Designing a minibinder against the enamine deaminase RidA

The target was the enamine deaminase RidA (YjgF/YER057c/UK114 family) from Actinomycetota.

Target sequence: MSDWVSFRPPGTPHPFALAIASDQAVFVSGLSGHDPETGELPDDIPAQARQAMLNLKASLEASGSSLDEIVWFHPYVTKREYALEMDEVIKEFIGEIPPASGALVICDLAFPGMRLEFEAVAVKGARRVAHPANG

Starting binder sequence: SDDDRVTIDDLNAAIRRAYRAVARKAGGDREEESELSHRASYVAFGALLHFRDGRRRRAVELLERAV

The two are predicted to dock like this:
Amino acid sequence: MSDWVSFRPPGTPHPFALAIASDQAVFVSGLSGHDPETGELPDDIPAQARQAMLNLKASLEASGSSLDEIVWFHPYVTKREYALEMDEVIKEFIGEIPPASGALVICDLAFPGMRLEFEAVAVKGARRVAHPANG
Amino acid sequence: SDDDRVTIDDLNAAIRRAYRAVARKAGGDREEESELSHRASYVAFGALLHFRDGRRRRAVELLERAV
């Protein structure tokens, strides 16, 4: 049984990590679009989605993985109409061959102004490839 | 260099100071404290990234500025 390293800021009062990782995989907690330089949350969907993807990328890289190794990705939004702009940003970061995903969840989120949140699972050494029948 | 003089203990102390400043700013308002702590956790994440990358003094300065 491999050790799983819980990655969180020292001294944080919260009962959860930003990510937990082994030599095989990384589970990333839901990440919002809060700016890690300022703590501020951008006003609009493209900006929140972009910062959330940047936060996800940074968390995976700090855990020895990458966006290319994501096999499961799940977006949460507060309104259905946000999905189109959000999906355009996700495609810029994820690329042509998508990971598996749950259904789009429309829900309230923890703090004022949050419009979306992303969670992901990466498997170290994974590479997404197109199914031969996708023609 | 000045970055080499910043230790992990210095970073941990800066993070704890940031959360105490959040608590003082919230003034007993639990919802406000929760929201401010959430924002601070992202700044602490950013500071850890700077520290890992050798920008150790910037990591501490980021935490002090954000509060």

All structures and outcomes here were computed, and none was measured by experiment.

1. The first candidate, Ile15Arg/Glu35Trp/Val43Thr/Phe45Tyr, came out far behind the starting design in the prediction. It could not be placed reliably, so no single substitution could be blamed. Binder Phe45 had rested against target Phe7, Leu18, Ala58 and Ser59, a largely nonpolar patch that may not suit a hydroxyl. The starting design remained the template, the best design so far.

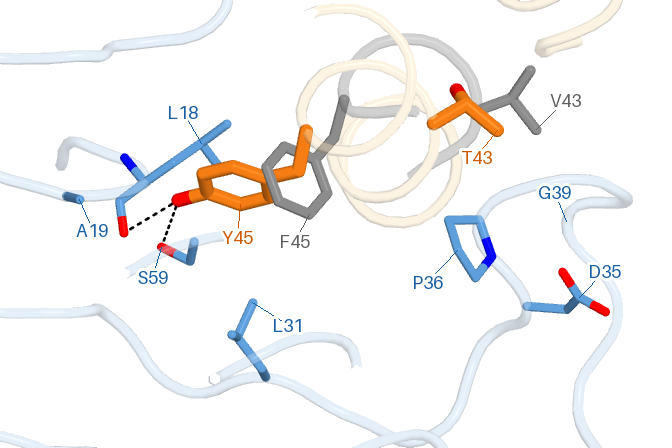
Phe45Tyr and Val43Thr near target Leu18, Pro36 and Ser59, with old side chains gray, new ones orange and target residues blue. Each close-up shows one of several predicted models, with close polar atoms joined by dashes; some don't hold up in repeat predictions, and the text doesn't count them.

2. Glu35Lys/Phe45Val/Leu49Tyr was a poorer predicted binder. Lys35 kept target Phe111 but lost Pro112, and the short Val45 exchanged target Ala58 and Ser59 for Pro9. A new hydrogen bond from Tyr49 to the backbone of target Ala58 apparently did not compensate.

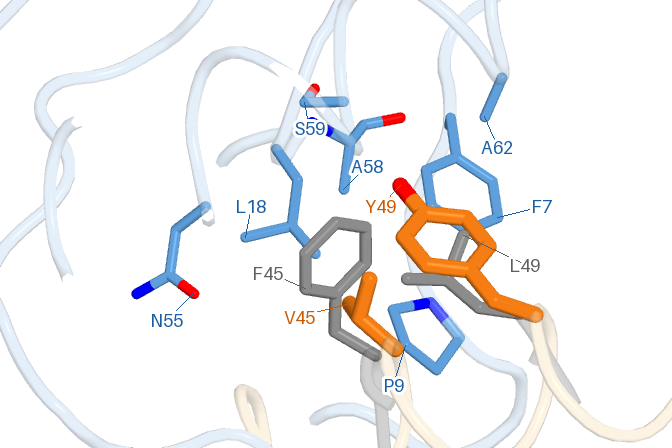
Phe45Val and Leu49Tyr with target Phe7, Leu18, Ala58 and Ala62.

3. Arg39Lys/Leu62Met left the modelled interaction about as strong as before and was not retained. Lys39 stayed against target Gly39 and added a salt bridge to Glu40, while Met62, like leucine, touched target Glu37. Exposed salt bridges often contribute little because water competes for the charges.

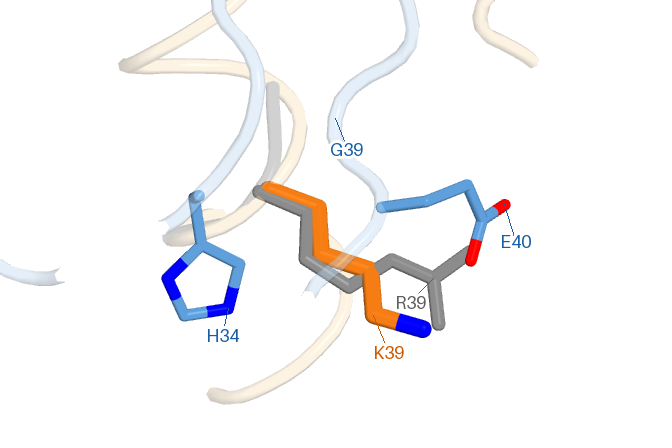
Arg39Lys with target Gly39 and Glu40.

4. Glu35Asp/Arg39Asn/Ala44Leu/Phe45Ala was predicted to destabilize the complex severely, and no dependable binding arrangement emerged. Three contacting side chains in binder helix 2 were shortened, including the large ring at 45, while leucine may have crowded target Pro9, which Ala44 had already touched.

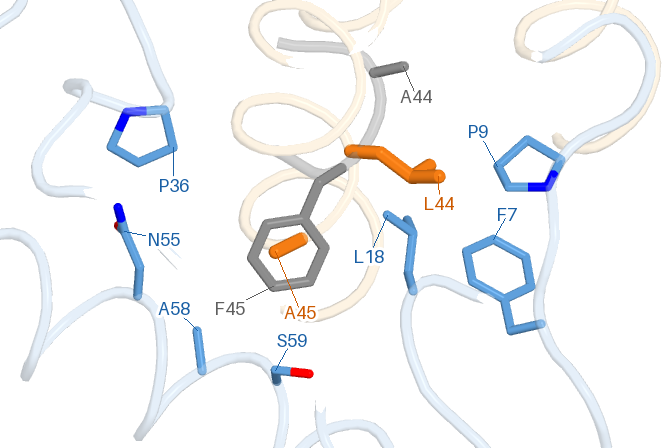
Phe45Ala and Ala44Leu with target Phe7, Pro9 and Leu18.

5. With Tyr19Val/Tyr42Ser/Gly46Asp/Arg52His, the modelled interaction became much weaker and the binder's position uncertain. Tyr42 had lain against target Leu31, His34 and Asn55 and hydrogen-bonded to Ser32, while Tyr19 had covered target Gly11 to Pro13. Removing both rings probably cost much of the interface, although the other substitutions may have contributed.

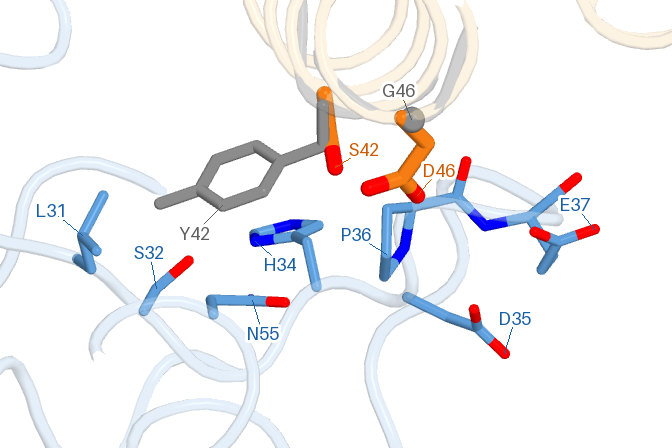
Tyr42Ser and Gly46Asp, laid onto the earlier design's pose, near target Leu31, Ser32, His34 and Pro36.

6. Ser34Met/His38Asn was computed to be favorable and became the template. Ser34 had only grazed target Phe111, whereas Met34 lay along target Pro13 and His14 and formed a backbone hydrogen bond to His14. Asn38 preserved the contact with target Phe111, and binder Tyr19 extended onto Pro9 and Pro10. Fuller coverage of this proline-rich loop plausibly explained the gain.

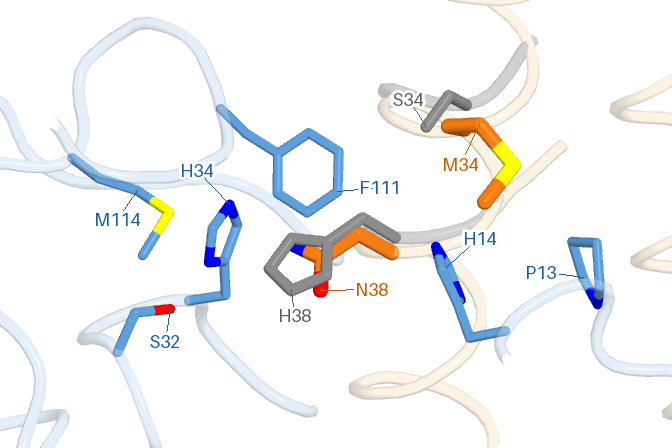
His38Asn and Ser34Met with target Pro13, His14 and Phe111.

7. Met34Leu/Phe45Met/His50Tyr/Arg52Tyr came out behind in the prediction. Leu34 kept the bond to target His14 but lost Pro13, and Met45 left target Leu18, Ala58 and Ser59 for Asn55. Tyr50 still hydrogen-bonded to target Glu37, while Tyr52 made no lasting contact. The loss of nonpolar contact was a likely cause.

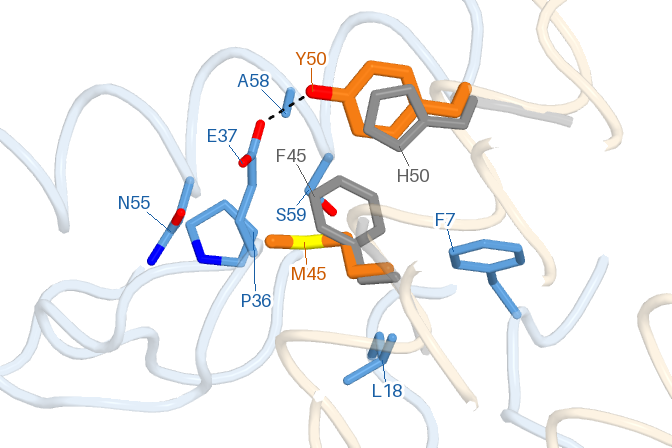
Phe45Met and His50Tyr with target Leu18, Glu37 and Asn55.

8. The modelled interaction weakened with Met34Tyr/Ser37Tyr. Tyr34 gave up methionine's contacts with target Pro13 and His14, and Tyr37 merely touched Pro13, as serine had. Binder Arg16 also lost target Pro10. A rigid ring at 34 may have followed the loop less well than a flexible chain.

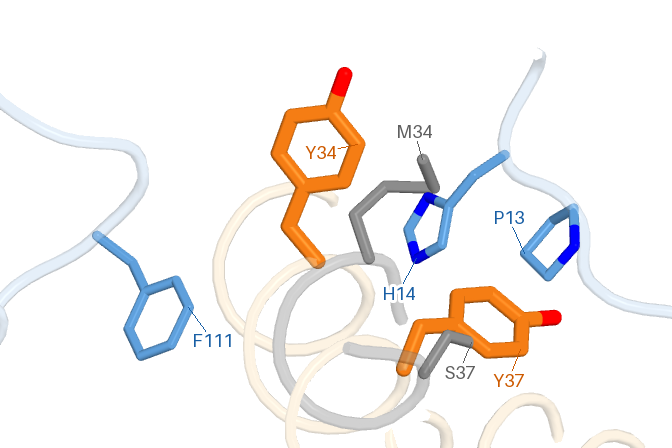
Met34Tyr and Ser37Tyr with target Pro13 and His14.

9. Glu31Leu/Ser37Ala/Asn38Tyr/Leu48Ser was computed to be unfavorable. Tyr38 hydrogen-bonded to target Ser32 and reached His34 and Met114 as well as Phe111, while the other three positions changed little in their contacts. However, binder Tyr19 lost target Pro9 and Pro10, and Met34 shifted from Pro13 to Phe111, suggesting that the gains came at the loop's expense.

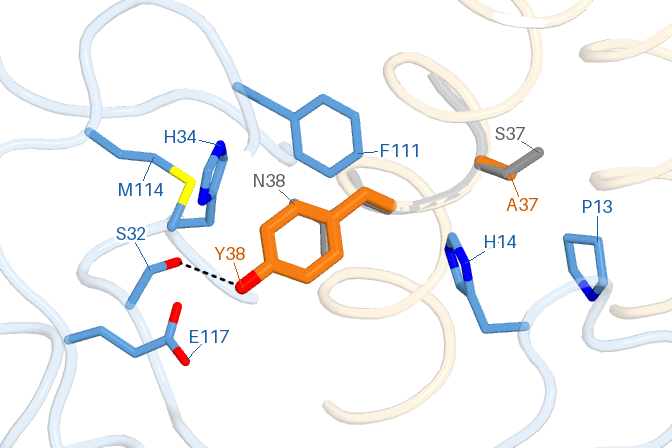
Asn38Tyr and Ser37Ala with target Pro13, Ser32, His34 and Phe111.

10. Ile15Val/Arg16Glu/Phe45Tyr/Leu49Val was a much poorer predicted binder. Val15 and Glu16 both lost target Pro10, as did Tyr19, and Met34 lost its bond to target His14. Tyr45 gained target Pro9 but left Ala58 and Ser59, and Val49 only brushed Ala62. The binder seemed to loosen from both loop and helix.

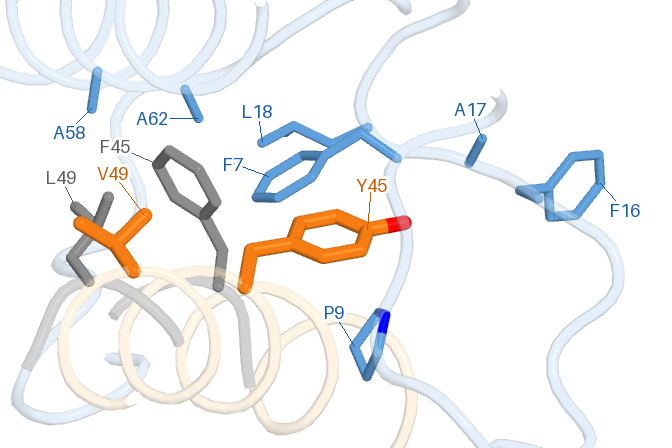
Phe45Tyr and Leu49Val with target Pro9, Leu18, Ala58 and Ala62.

11. Ile15Trp/Arg16Glu/Asn38Val/Leu62Arg fell far behind in the prediction. Trp15 spread over target Phe7, Pro9 and Pro10, and Arg62 formed a salt bridge with target Glu37. Glu16 and Val38 kept their predecessors' partners. Yet Tyr19 lost target Pro10, and Met34 lost Pro13 and its bond to His14, which may have outweighed the additions.

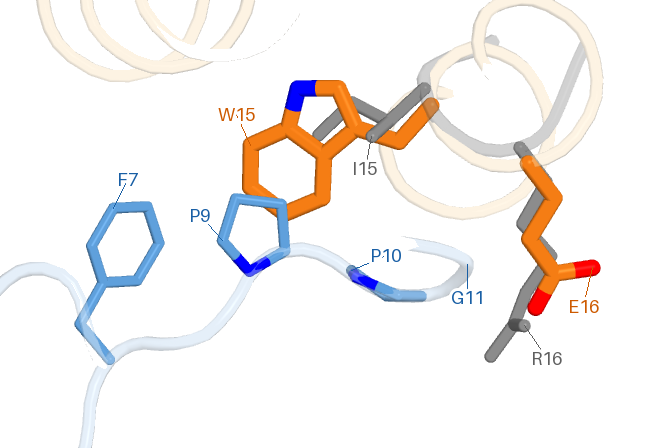
Ile15Trp and Arg16Glu with target Phe7, Pro9 and Pro10.

12. Ile15Thr/Leu49Phe was predicted to destabilize the complex greatly. Thr15 hydrogen-bonded to the backbone of target Pro10 and added Gly11 and Thr12, while Phe49 settled against target Ala58 and Ala62. Meanwhile, Arg16 lost target Pro10, and Tyr19 lost Pro9 and Pro10. New hydrogen bonds were apparently a poor exchange for covering the proline rings.

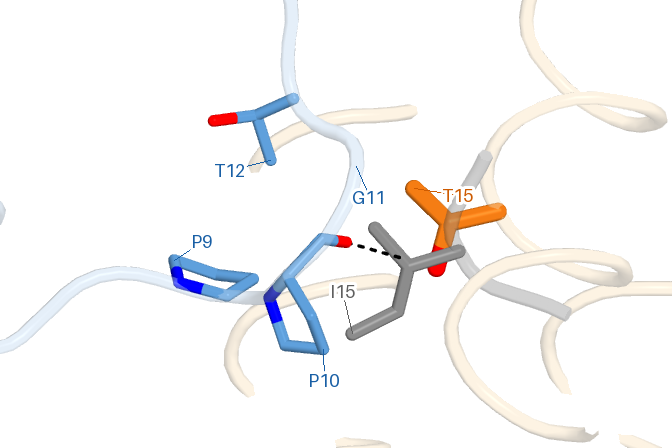
Ile15Thr with target Pro9, Pro10, Gly11 and Thr12.

13. Ile8Glu/Met34Gly/Asn38Ile/Ser41Asp gave a weaker modelled interaction. Asp41 hydrogen-bonded to target Thr12 and His14, Ile38 added target His34, and position 8 stayed out of contact. Gly34, however, lost methionine's hold on target Pro13 and His14, and Glu35 lost Pro112. Glycine may also have made the binder's helix less stable.

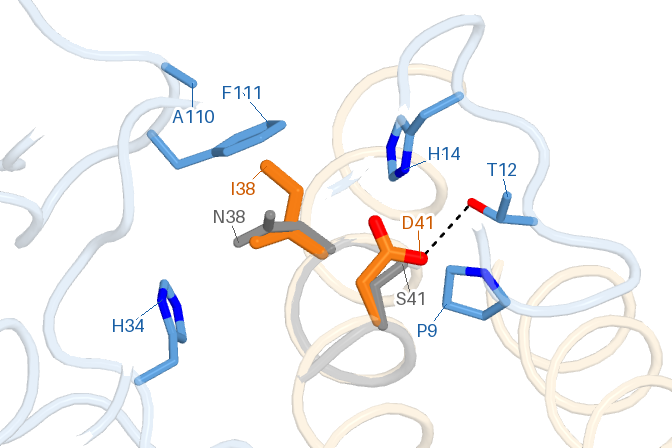
Asn38Ile and Ser41Asp with target Thr12, His14, His34 and Phe111.

14. Tyr19Ile/Arg39Leu was computed to be highly unfavorable, with no trustworthy placement on the target. Tyr19 had spanned target Pro9 to Pro13, a stretch that isoleucine was probably too small to cover. Leucine also lacked the polar group with which Arg39 had hydrogen-bonded to the backbone of target Gly39.

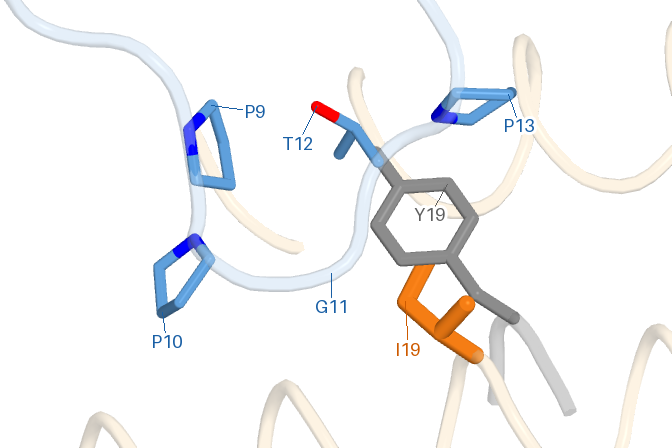
Tyr19Ile with the target loop from Pro9 to Pro13.

15. Ile15Met/Glu33Tyr/Ser41Thr/Phe45Leu was predicted to stabilize the complex and became the template. Met15 reached target Pro9 as well as Pro10, and Tyr33 met target Pro13, where glutamate had made no regular contact. Thr41 rested on target Leu18, while Leu45 moved from Leu18 and Ser59 to Asn55, keeping Ala58. Added nonpolar contact with the loop was a plausible cause, though no substitution was tested alone.

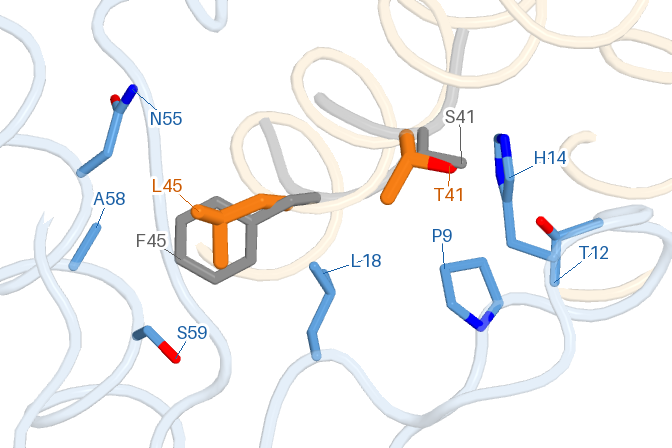
Phe45Leu and Ser41Thr with target Leu18, Asn55 and Ala58.

16. Val22Ala/Leu49Asn/Leu62Ile came out ahead in the prediction and was carried forward as the template. Ala22, like valine, made no lasting target contact, Asn49 gave up target Ala58, and Ile62 kept Glu37. Elsewhere, Val43 regained target Thr38, and His50 lay closer against Glu37. The binder may have settled better, but the substituted residues' own contacts did not explain the gain.

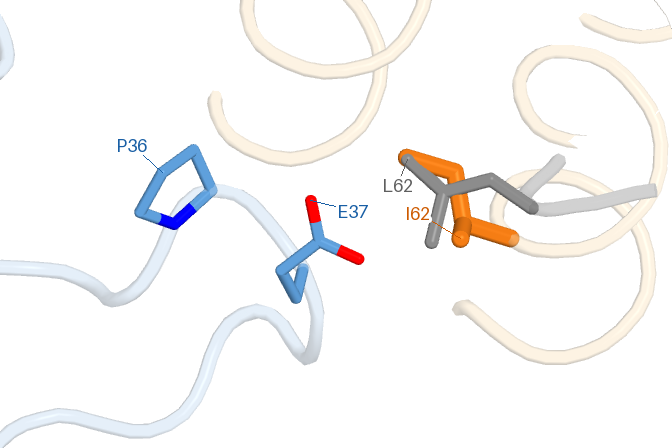
Leu62Ile with target Pro36 and Glu37.

17. Tyr19Val/Arg52Gln was a poorer predicted binder. Val19 retained target Gly11 and Thr12 but lost all three loop prolines, and Gln52 moved the backbone hydrogen bond from target Glu61 to Ala62. Although Thr41 gained target Pro9 and Thr12, the result again suggested that position 19 needed its broad ring.

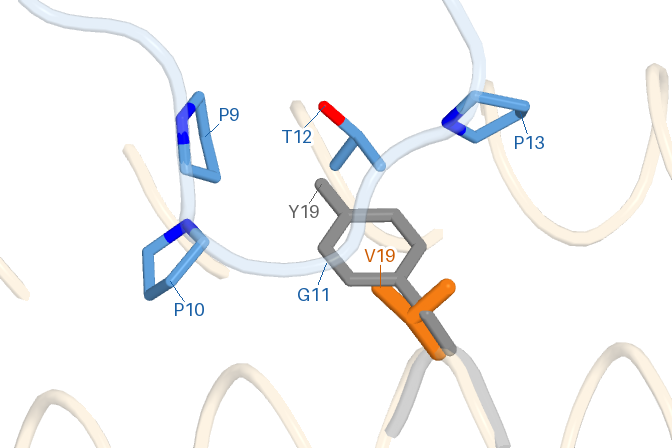
Tyr19Val with target Pro9 to Pro13.

18. Met15Phe/Arg16Lys made no appreciable difference to the prediction, and the template stayed. Phe15 traded target Pro9 for Phe7 while keeping Pro10, and Lys16 touched Pro10 as arginine had. The pair preserved a nonpolar side chain beside a long basic one, which may explain the tolerance.

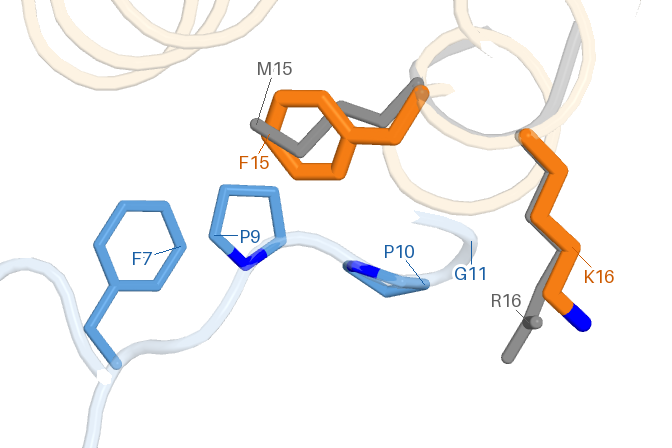
Met15Phe and Arg16Lys with target Phe7, Pro9 and Pro10.

19. The modelled interaction became far weaker with Arg16His/Gly46Met. His16 kept target Pro10 and added Gly11, and Met46 pressed against target Pro36, which glycine had only skimmed. Val43 lost target Thr38, Leu45 lost Asn55, and His50 loosened from Glu37. A side chain at 46 may have wedged helix 2 away from the target.

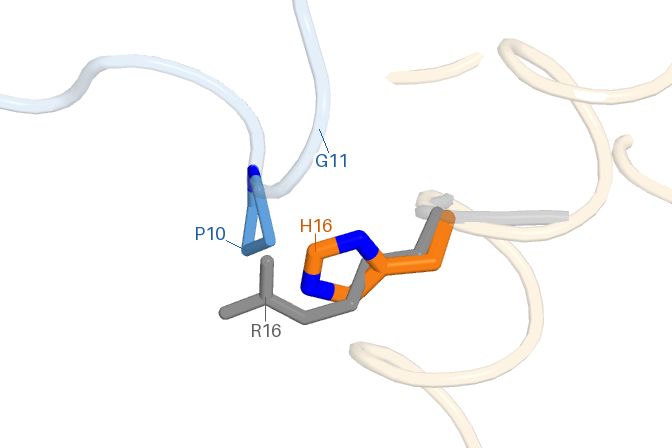
Arg16His with target Pro10 and Gly11.

The best design was candidate 16, which combined the substitutions of candidates 6, 15 and 16. It was a far better predicted binder than the starting design, and its interface was modelled with confidence.

Final binder sequence: SDDDRVTIDDLNAAMRRAYRAAARKAGGDREEYMELSNRATYVALGALNHFRDGRRRRAVEILERAV

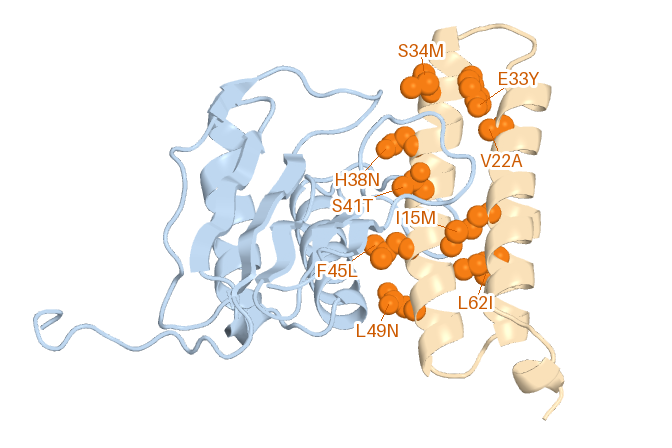
The final complex, with the target pale blue, the binder pale orange and side chains that differ from the start as orange spheres.

Because substitutions were always tested in groups, preferences at single positions remain inferences. Above all, the predictions favored broad, largely nonpolar coverage of the target loop from Pro9 to His14. The binder supplied this through an aromatic ring at 19, tyrosine at 33, flexible methionines at 15 and 34, and a long basic residue at 16.

Along binder helix 2, the favored design had Glu35 and a compact, polar Asn38 against target Phe111, threonine at 41 on target Leu18, and Tyr42 hydrogen-bonded to target Ser32. Leucine at 45 met the target helix at Asn55, Ala58 and Ser59, and binder His50, Arg58 and Ile62 gathered around target Glu37.

The predictions disfavored candidates with a smaller residue at 19 or 42, a replacement for Met34, glutamate at 16, tyrosine or a short side chain at 45, or a side chain in place of Gly46. New hydrogen bonds and salt bridges did not rescue candidates whose Tyr19 or Met34 lost contact with the proline-rich loop.